Mutating an antibody Fv against an FCP1 homology domain-containing protein

The starting design is an antibody Fv that sits on its target mainly through the heavy chain (HC), with a little help from the light chain (LC). The target is an FCP1 homology domain-containing protein from a marine sediment metagenome. All structures and binding effects here are computed, and nothing has been measured.

Target sequence: MSLPIFIDIDGTLTMTGGEPWGEPCPERLQRVRDLVAAGEEVVIWSGGGTAYARAFADKHGLEVMAVVGKPGLMVDDNPNLRPEQRLQTVLPEDFFHDC

Starting design: VH: EVQLQQSGPELVQPGASVKISCKTSGYTNDGYLVHWVKQSHGKSLEWIGGILFRFGQTSYKQSFKDKATLTVDKSSSTAYMELNSLTSEDSAVYYCATTNFDYWGQGTLVTVSA VL: DILLTQSPAILSVSPGERVSFSCRASQSIDDSLHWFQQRINGSPRLLIEYASNLASGIPSRFSGSGSGTDFTLTINSVESEDIADYYCQQGKGRPVTFGSGTKLEIK

Co-folded model of the target and the binder:
């Protein structure tokens, strides 16, 4: 079973920090578009919040499943997820080969 | 519960290849990474590389890029590592582990005979 | 590569004593430092993740502290079952690296 892929902006789709963003990696943006075209459920998210993430996605034409801020509070009947349900977080270099 | 079951010990001759398996069970989705780690006798742990189970995408420590090949078979929930051109320096216990190193296989002893 | 330096190489203590293990990173790794126990003939076992978070099923006598480059694992009251090698590992960067380990001996 495949669940949505959450992809960060700063330091992941962009190579450096900056206001509002650092320079994007065009190859990584294209990988996102390719994943969506292949039917993958991709979500763009950021600790900078939903408006910040949406502005980035709009500027670069990223048409993904959702664009949201990273959660500040999660309400769940299972707050300490069982090991098989824990989020699997990888580094950008585990997922992308470019930049 | 998450479990990683590795294939049994291997005794091989120099110059041969060996393929070690790591069967994963207990995950509810395919969004995990499998790491491979080498431990030579009496020495510390050395990361070889990792493979994203969902996409088969690999990353390697530079010193292992020409030594190890990581693959997955999603239908059997099994990750593989192939070691080529074996020498005595490849004799070690090899572990697989999950994304956060919270689950480890039991280890596979590879002995390269002189 | 991020080098992890563990000290000392061997700790020899009596049951019930407090012990501390040191791990120093060659550059800042924030809190991305994890601790493992490996008993003889066993697989590594995660003890502490992200410097100070006790892993599931690990006794409360284990604790971790530090951030940046200097990290400490502490056992408040050593038990005979704690005889093992202890390793630190960083996940901040690639390649993943481990410290050289500290062997805990019980007198």

Numbering is sequential along each chain, and residues without an HC or LC label belong to the target. HC N29, HC D30 and HC R54 meet the target's N-terminus, while HC F55 lies against I5, L35, E40 and F95. HC L33, HC L52 and LC R94 cover the stretch from V90 to F95, and HC Y27, HC D102 and HC Y103 face the patch formed by P83, E84 and R86.

Mutating L to P at HC position 52 is predicted to be strongly deleterious. The leucine rests against V90 and F95, whereas the variant cannot be placed reliably on the target. Proline restricts the backbone and may distort the loop that also carries HC R54 and HC F55.

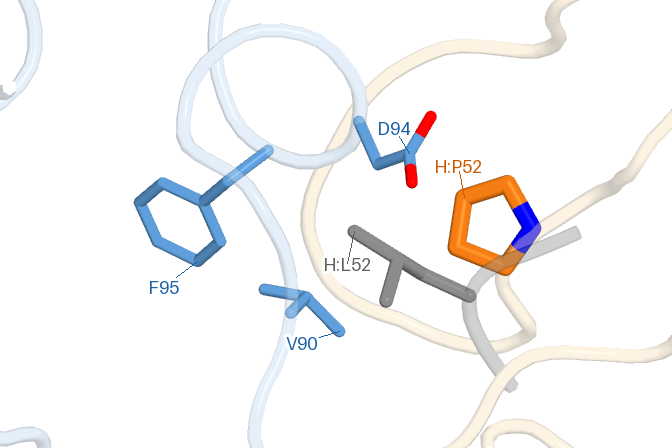
L to P at HC position 52 near V90, D94 and F95, with the old side chain gray, the new one orange and target residues blue. Throughout, dashed lines are the polar contacts of just the one model drawn; the text goes by what most predictions agree on, which may be fewer bonds.

Q to F at HC position 57 with S to F at LC position 56 is computed to be highly favorable. HC F57 trades hydrogen bonds to H97 and the F95 backbone for packing against R31 and F95. LC F56 reaches R82 and P83, where serine has no lasting contact, and HC Y103 gains a hydrogen bond to E84. Both rings plausibly bury more surface, though their contributions cannot be separated. This variant becomes the running best, on which further mutations are made.

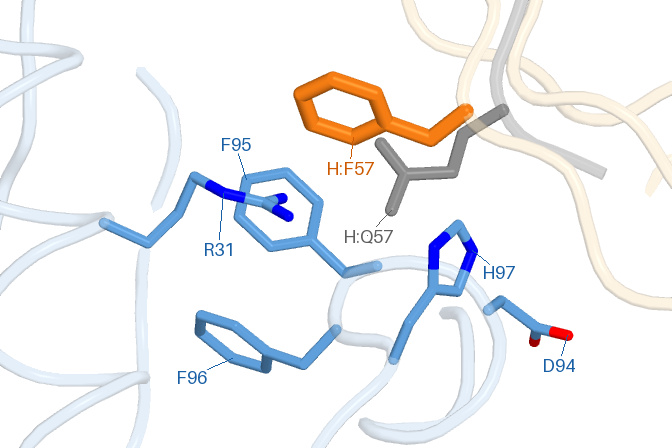
Q to F at HC position 57, with target R31, F95 and H97.

For N to F at HC position 29 plus F to I at HC position 57, the predicted effect is negative. HC F29 touches M1 as well as L3, but HC D30 loses its backbone hydrogen bond to M1. HC I57 keeps F95 and exchanges R31 for H97, perhaps because it lacks a flat face to lay against arginine. Either mutation could be responsible, and neither is kept.

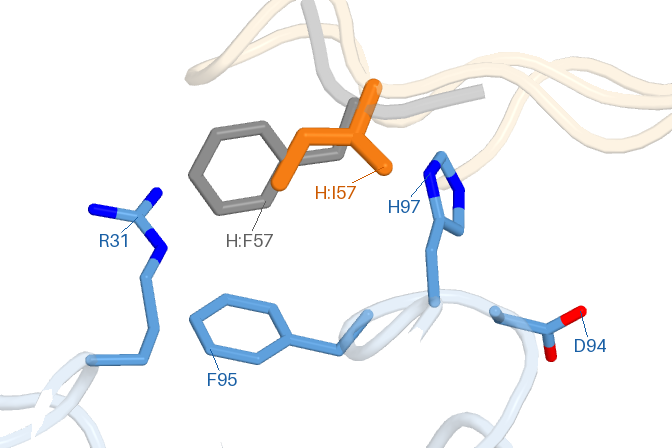
F to I at HC position 57, with target R31, F95 and H97.

R to W at LC position 94 is predicted to be severely damaging. The arginine lies along L91 and E93 and forms a salt bridge with D94, while tryptophan yields no dependable arrangement of the complex. This acidic stretch probably suits a flexible cation better than a bulky neutral ring.

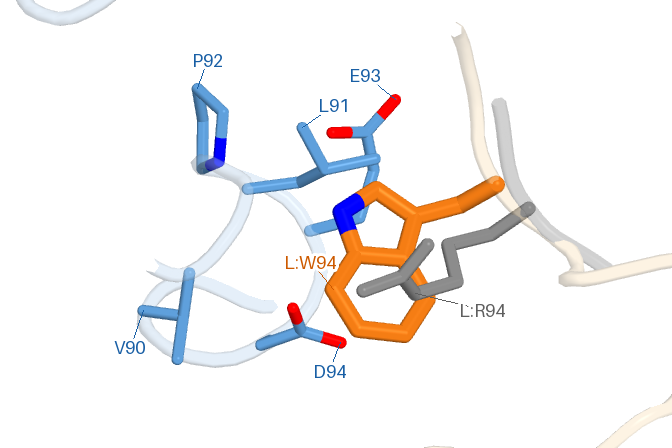
R to W at LC position 94, overlaid on the earlier pose, with target L91, E93 and D94.

Pairing G to L at HC position 31 with L to F at HC position 33 is predicted to be neutral. HC L31 gains contact with L3 and I5, and HC F33 meets V90 and D94 just as leucine does. HC D30 lets go of M1 and S2, which may offset the new packing. The running best stays unchanged.

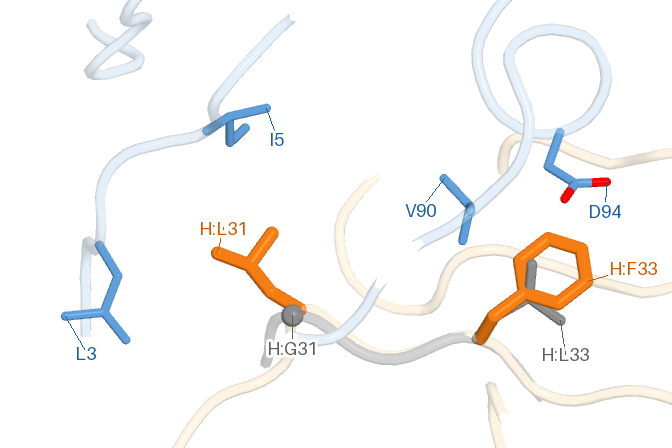
G to L at HC position 31 and L to F at HC position 33, with target L3, I5, V90 and D94.

N to L at HC position 29 is computed to be unfavorable. Although more hydrophobic, leucine fails to hold the asparagine's contact with L3, and HC D30 loses its hydrogen bonds to M1 and S2. Asparagine may help set the shape of this loop.

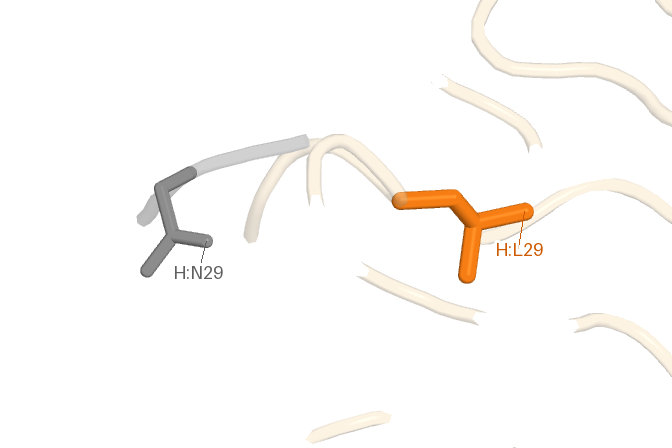
N to L at HC position 29, with the old binder overlaid on the new pose and no target residue near enough to draw.

The predicted effect of T to M at HC position 99 with G to L at LC position 93 is negative. Methionine replaces a hydrogen bond to Q88 with packing against Q88 and T89, and HC L33 loses contact with D94. LC position 93 only grazes L91 either way. The lost hydrogen bond is a plausible cause, but it is not isolated here.

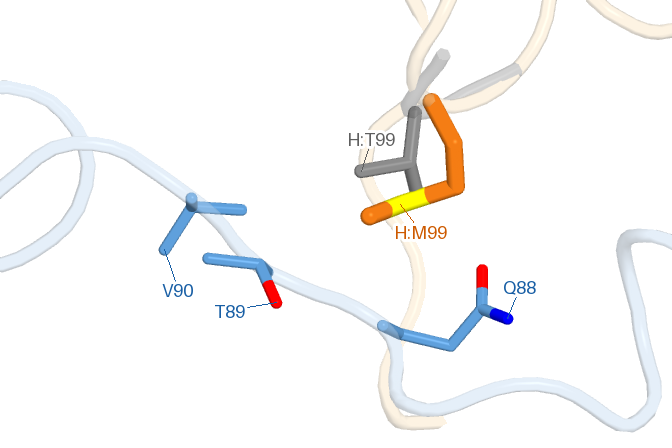
T to M at HC position 99, with target Q88, T89 and V90.

Y to N at HC position 32 is predicted to be deleterious. Both residues merely brush Q88, yet HC N29 loses L3 and HC D30 loses contacts with M1 and S2. The tyrosine may therefore support its neighbors in the loop.

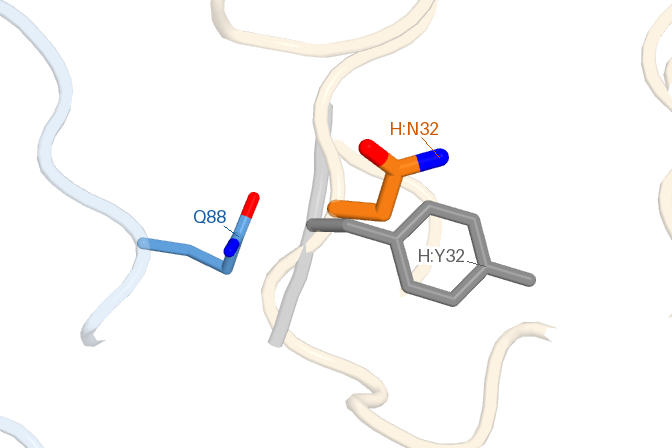
Y to N at HC position 32, with target Q88.

In the framework, E to D at LC position 49 is predicted to be tolerated. Glutamate forms a salt bridge with R86 that the shorter aspartate does not maintain, suggesting that this bridge adds little. The mutation is not carried forward.

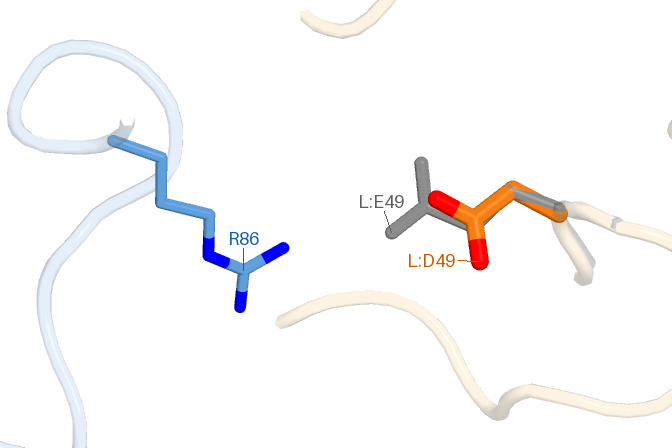
E to D at LC position 49, with target R86.

G to T at LC position 93 has a neutral predicted effect. Neither residue makes more than marginal contact with L91, and the running best retains glycine.

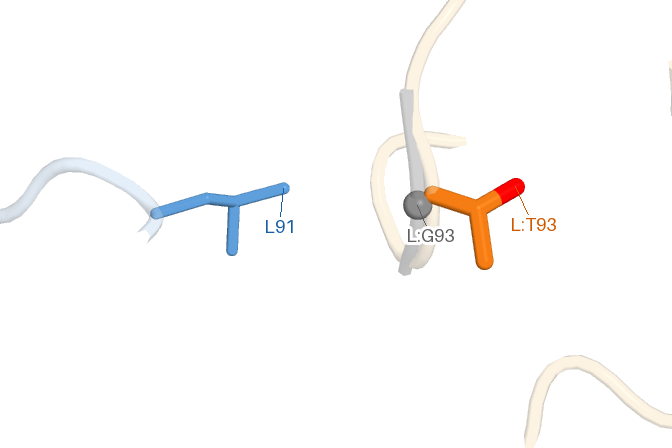
G to T at LC position 93, with target L91.

T to S at HC position 28 with F to I at LC position 56 is computed to be very unfavorable. HC position 28 hardly reaches M1 before or after. LC I56, however, loses R82 and P83, while HC D102 leaves P83 and HC Y103 leaves E84. This points to the LC ring as an anchor for the patch, although the HC mutation may contribute.

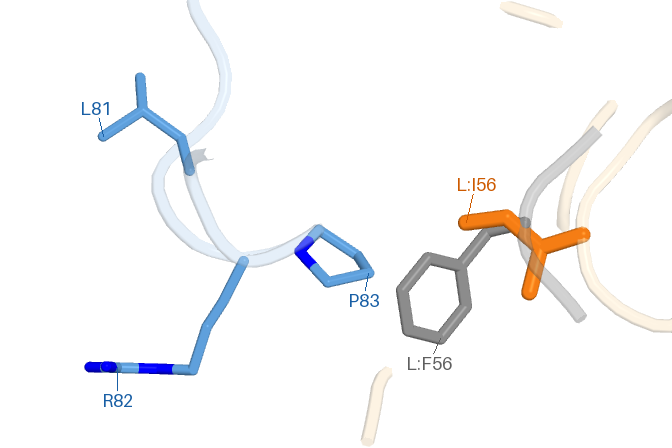
F to I at LC position 56, with target L81, R82 and P83.

With Y to N at HC position 27 and L to R at HC position 33, the predicted effect is strongly negative. In the running best, HC Y27 contacts E84 and HC L33 contacts V90 and D94, but the variant has no trustworthy pose to compare. A long, charged side chain may fit poorly against V90, even with an acid nearby, though the blame cannot be assigned.

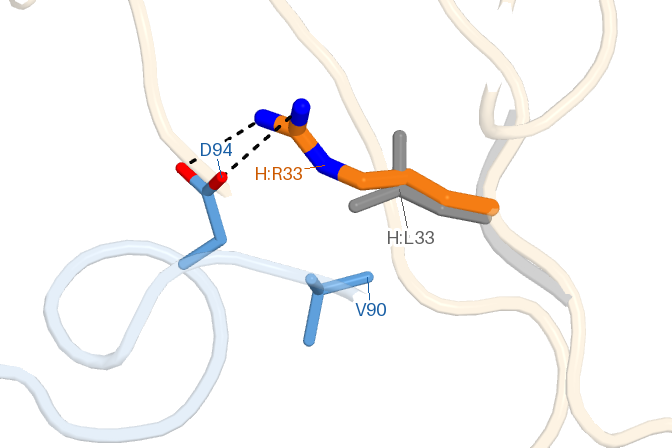
L to R at HC position 33, with target V90 and D94.

R to N at HC position 54 is predicted to be damaging. Arginine touches S2 and I5, hydrogen bonds to the L3 backbone and pairs with the charge of E40. Asparagine keeps none of this, presumably for want of length and charge, and HC D30 also loses M1 and S2.

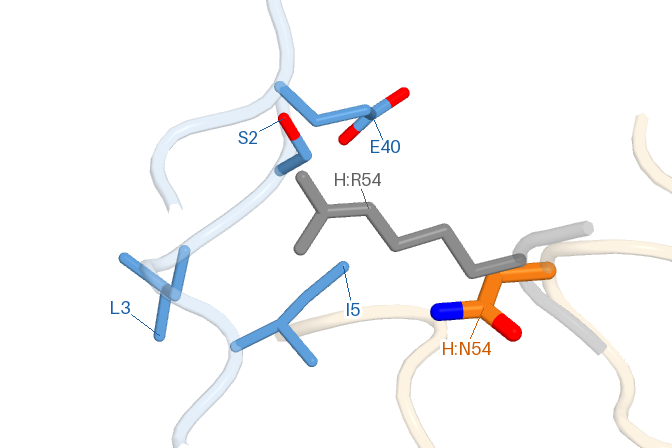
R to N at HC position 54, with target S2, L3, I5 and E40.

G to Y at HC position 31 with G to T at LC position 91 is predicted to be beneficial. Where glycine only skims Q88, HC Y31 packs against L3 and I5 and hydrogen bonds to the L3 backbone, while HC D30 releases M1 and S2. The earlier HC L31 lacks that hydrogen bond, which may explain the difference, but the accompanying mutations differ too. LC position 91 still scarcely meets L91. Both mutations join the running best.

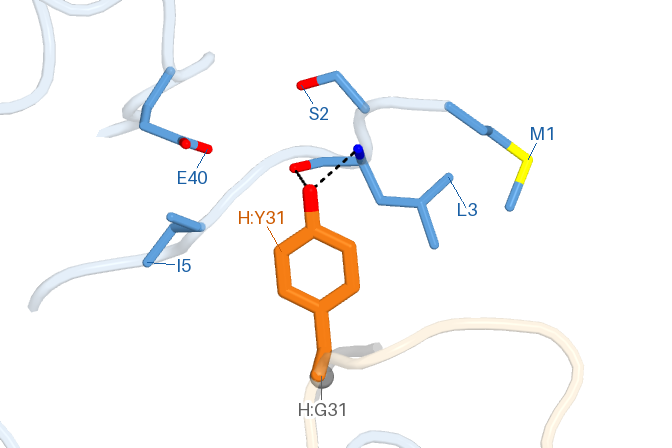
G to Y at HC position 31, with target M1, S2, L3 and I5.

Y to D at HC position 31 plus S to Y at HC position 59 is computed to be unfavorable. HC D31 gives up the tyrosine's packing and hydrogen bond, and HC Y59 swaps a hydrogen bond to D94 for contact with E93. HC R54 gains contacts with S2, L3 and I5, apparently too little to compensate. A short acid likely suits the nonpolar L3 and I5 poorly, though either mutation may matter.

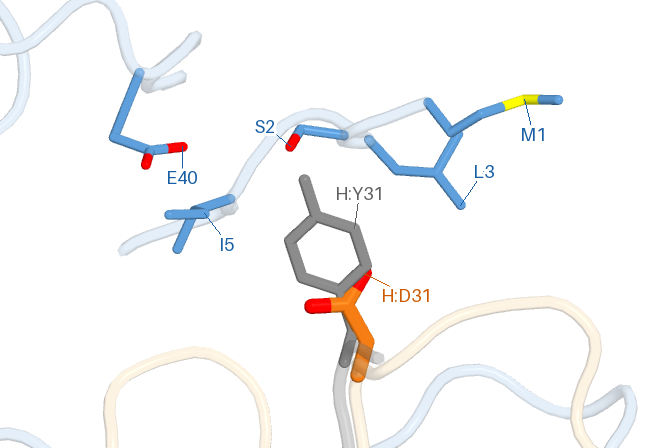
Y to D at HC position 31, with target L3, I5 and E40.

D to Y at HC position 102 is predicted to be advantageous. Tyrosine keeps the contact with P83 and forfeits the salt bridge to R86, while HC T99 adds packing against Q88. Aromatic rings often sit well on proline, which may outweigh the lost charge pair. This variant becomes the running best.

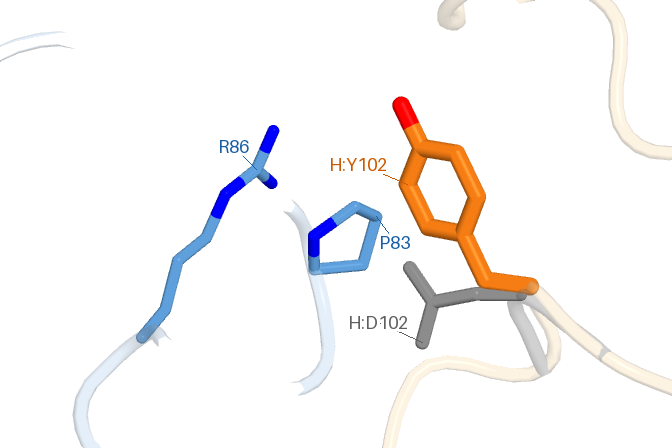
D to Y at HC position 102, with target P83 and R86.

Y to S at HC position 27 is predicted to be neutral. Serine drops the contact with E84, and LC F56 loses L81 and P83. The contacts do not explain why these losses cost so little. The tyrosine stays.

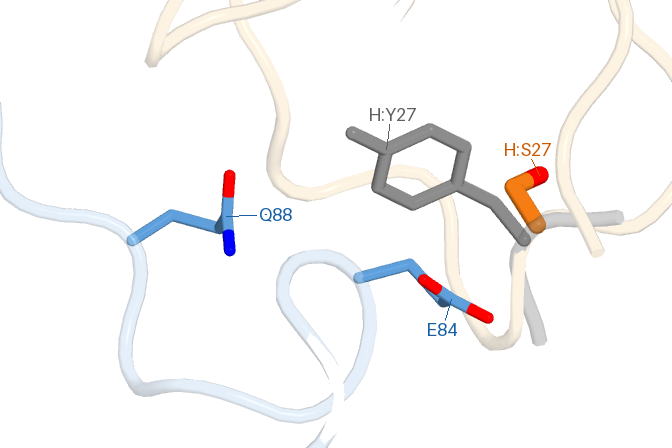
Y to S at HC position 27, with target E84 and Q88.

For N to I at HC position 29 with Y to N at HC position 103, the predicted effect is negative. HC I29 loses L3, and HC N103 loses both the packing against P83 and E84 and the hydrogen bond to E84. Either loss could account for the result, and neither mutation is kept.

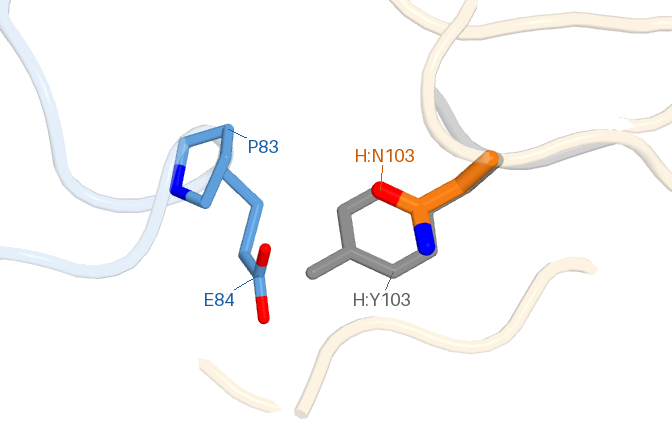
Y to N at HC position 103, with target P83 and E84.

The overall best design carries HC Y31, HC F57, HC Y102, LC F56 and LC T91. Its interface is modelled with confidence, and its predicted improvement over the start is large.

Final design: VH: EVQLQQSGPELVQPGASVKISCKTSGYTNDYYLVHWVKQSHGKSLEWIGGILFRFGFTSYKQSFKDKATLTVDKSSSTAYMELNSLTSEDSAVYYCATTNFYYWGQGTLVTVSA VL: DILLTQSPAILSVSPGERVSFSCRASQSIDDSLHWFQQRINGSPRLLIEYASNLAFGIPSRFSGSGSGTDFTLTINSVESEDIADYYCQQTKGRPVTFGSGTKLEIK

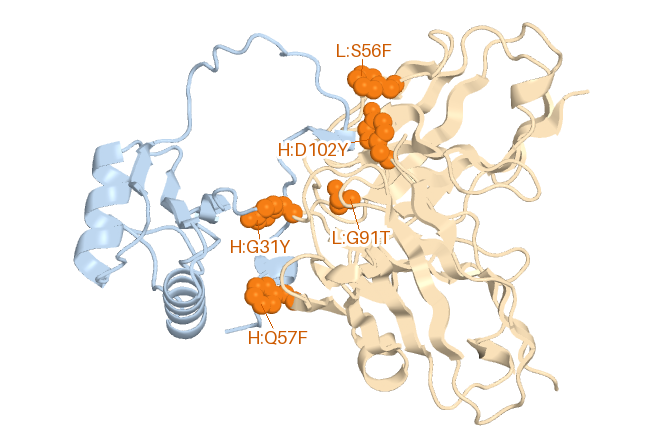
The final complex, with the target pale blue, the binder pale orange and side chains that differ from the start as orange spheres.

Against this target, the predictions favor aromatic side chains on three patches: HC Y31 against L3 and I5, HC F57 against R31 and F95, and LC F56, HC Y102 and HC Y103 around P83. Of these, only HC Y102 is tested on its own. They also favor keeping arginines at HC position 54 and LC position 94, facing E40 and D94, and nonpolar side chains at HC positions 33 and 52 near V90 and F95. HC N29 and HC Y32 appear to support their loop, and the small hydrogen-bonding HC S59 and HC T99 seem worth retaining. The predictions discourage proline at HC position 52, hydrophobic replacements at HC position 29, the loss of either arginine, and exchanging the rings on those three patches for smaller side chains.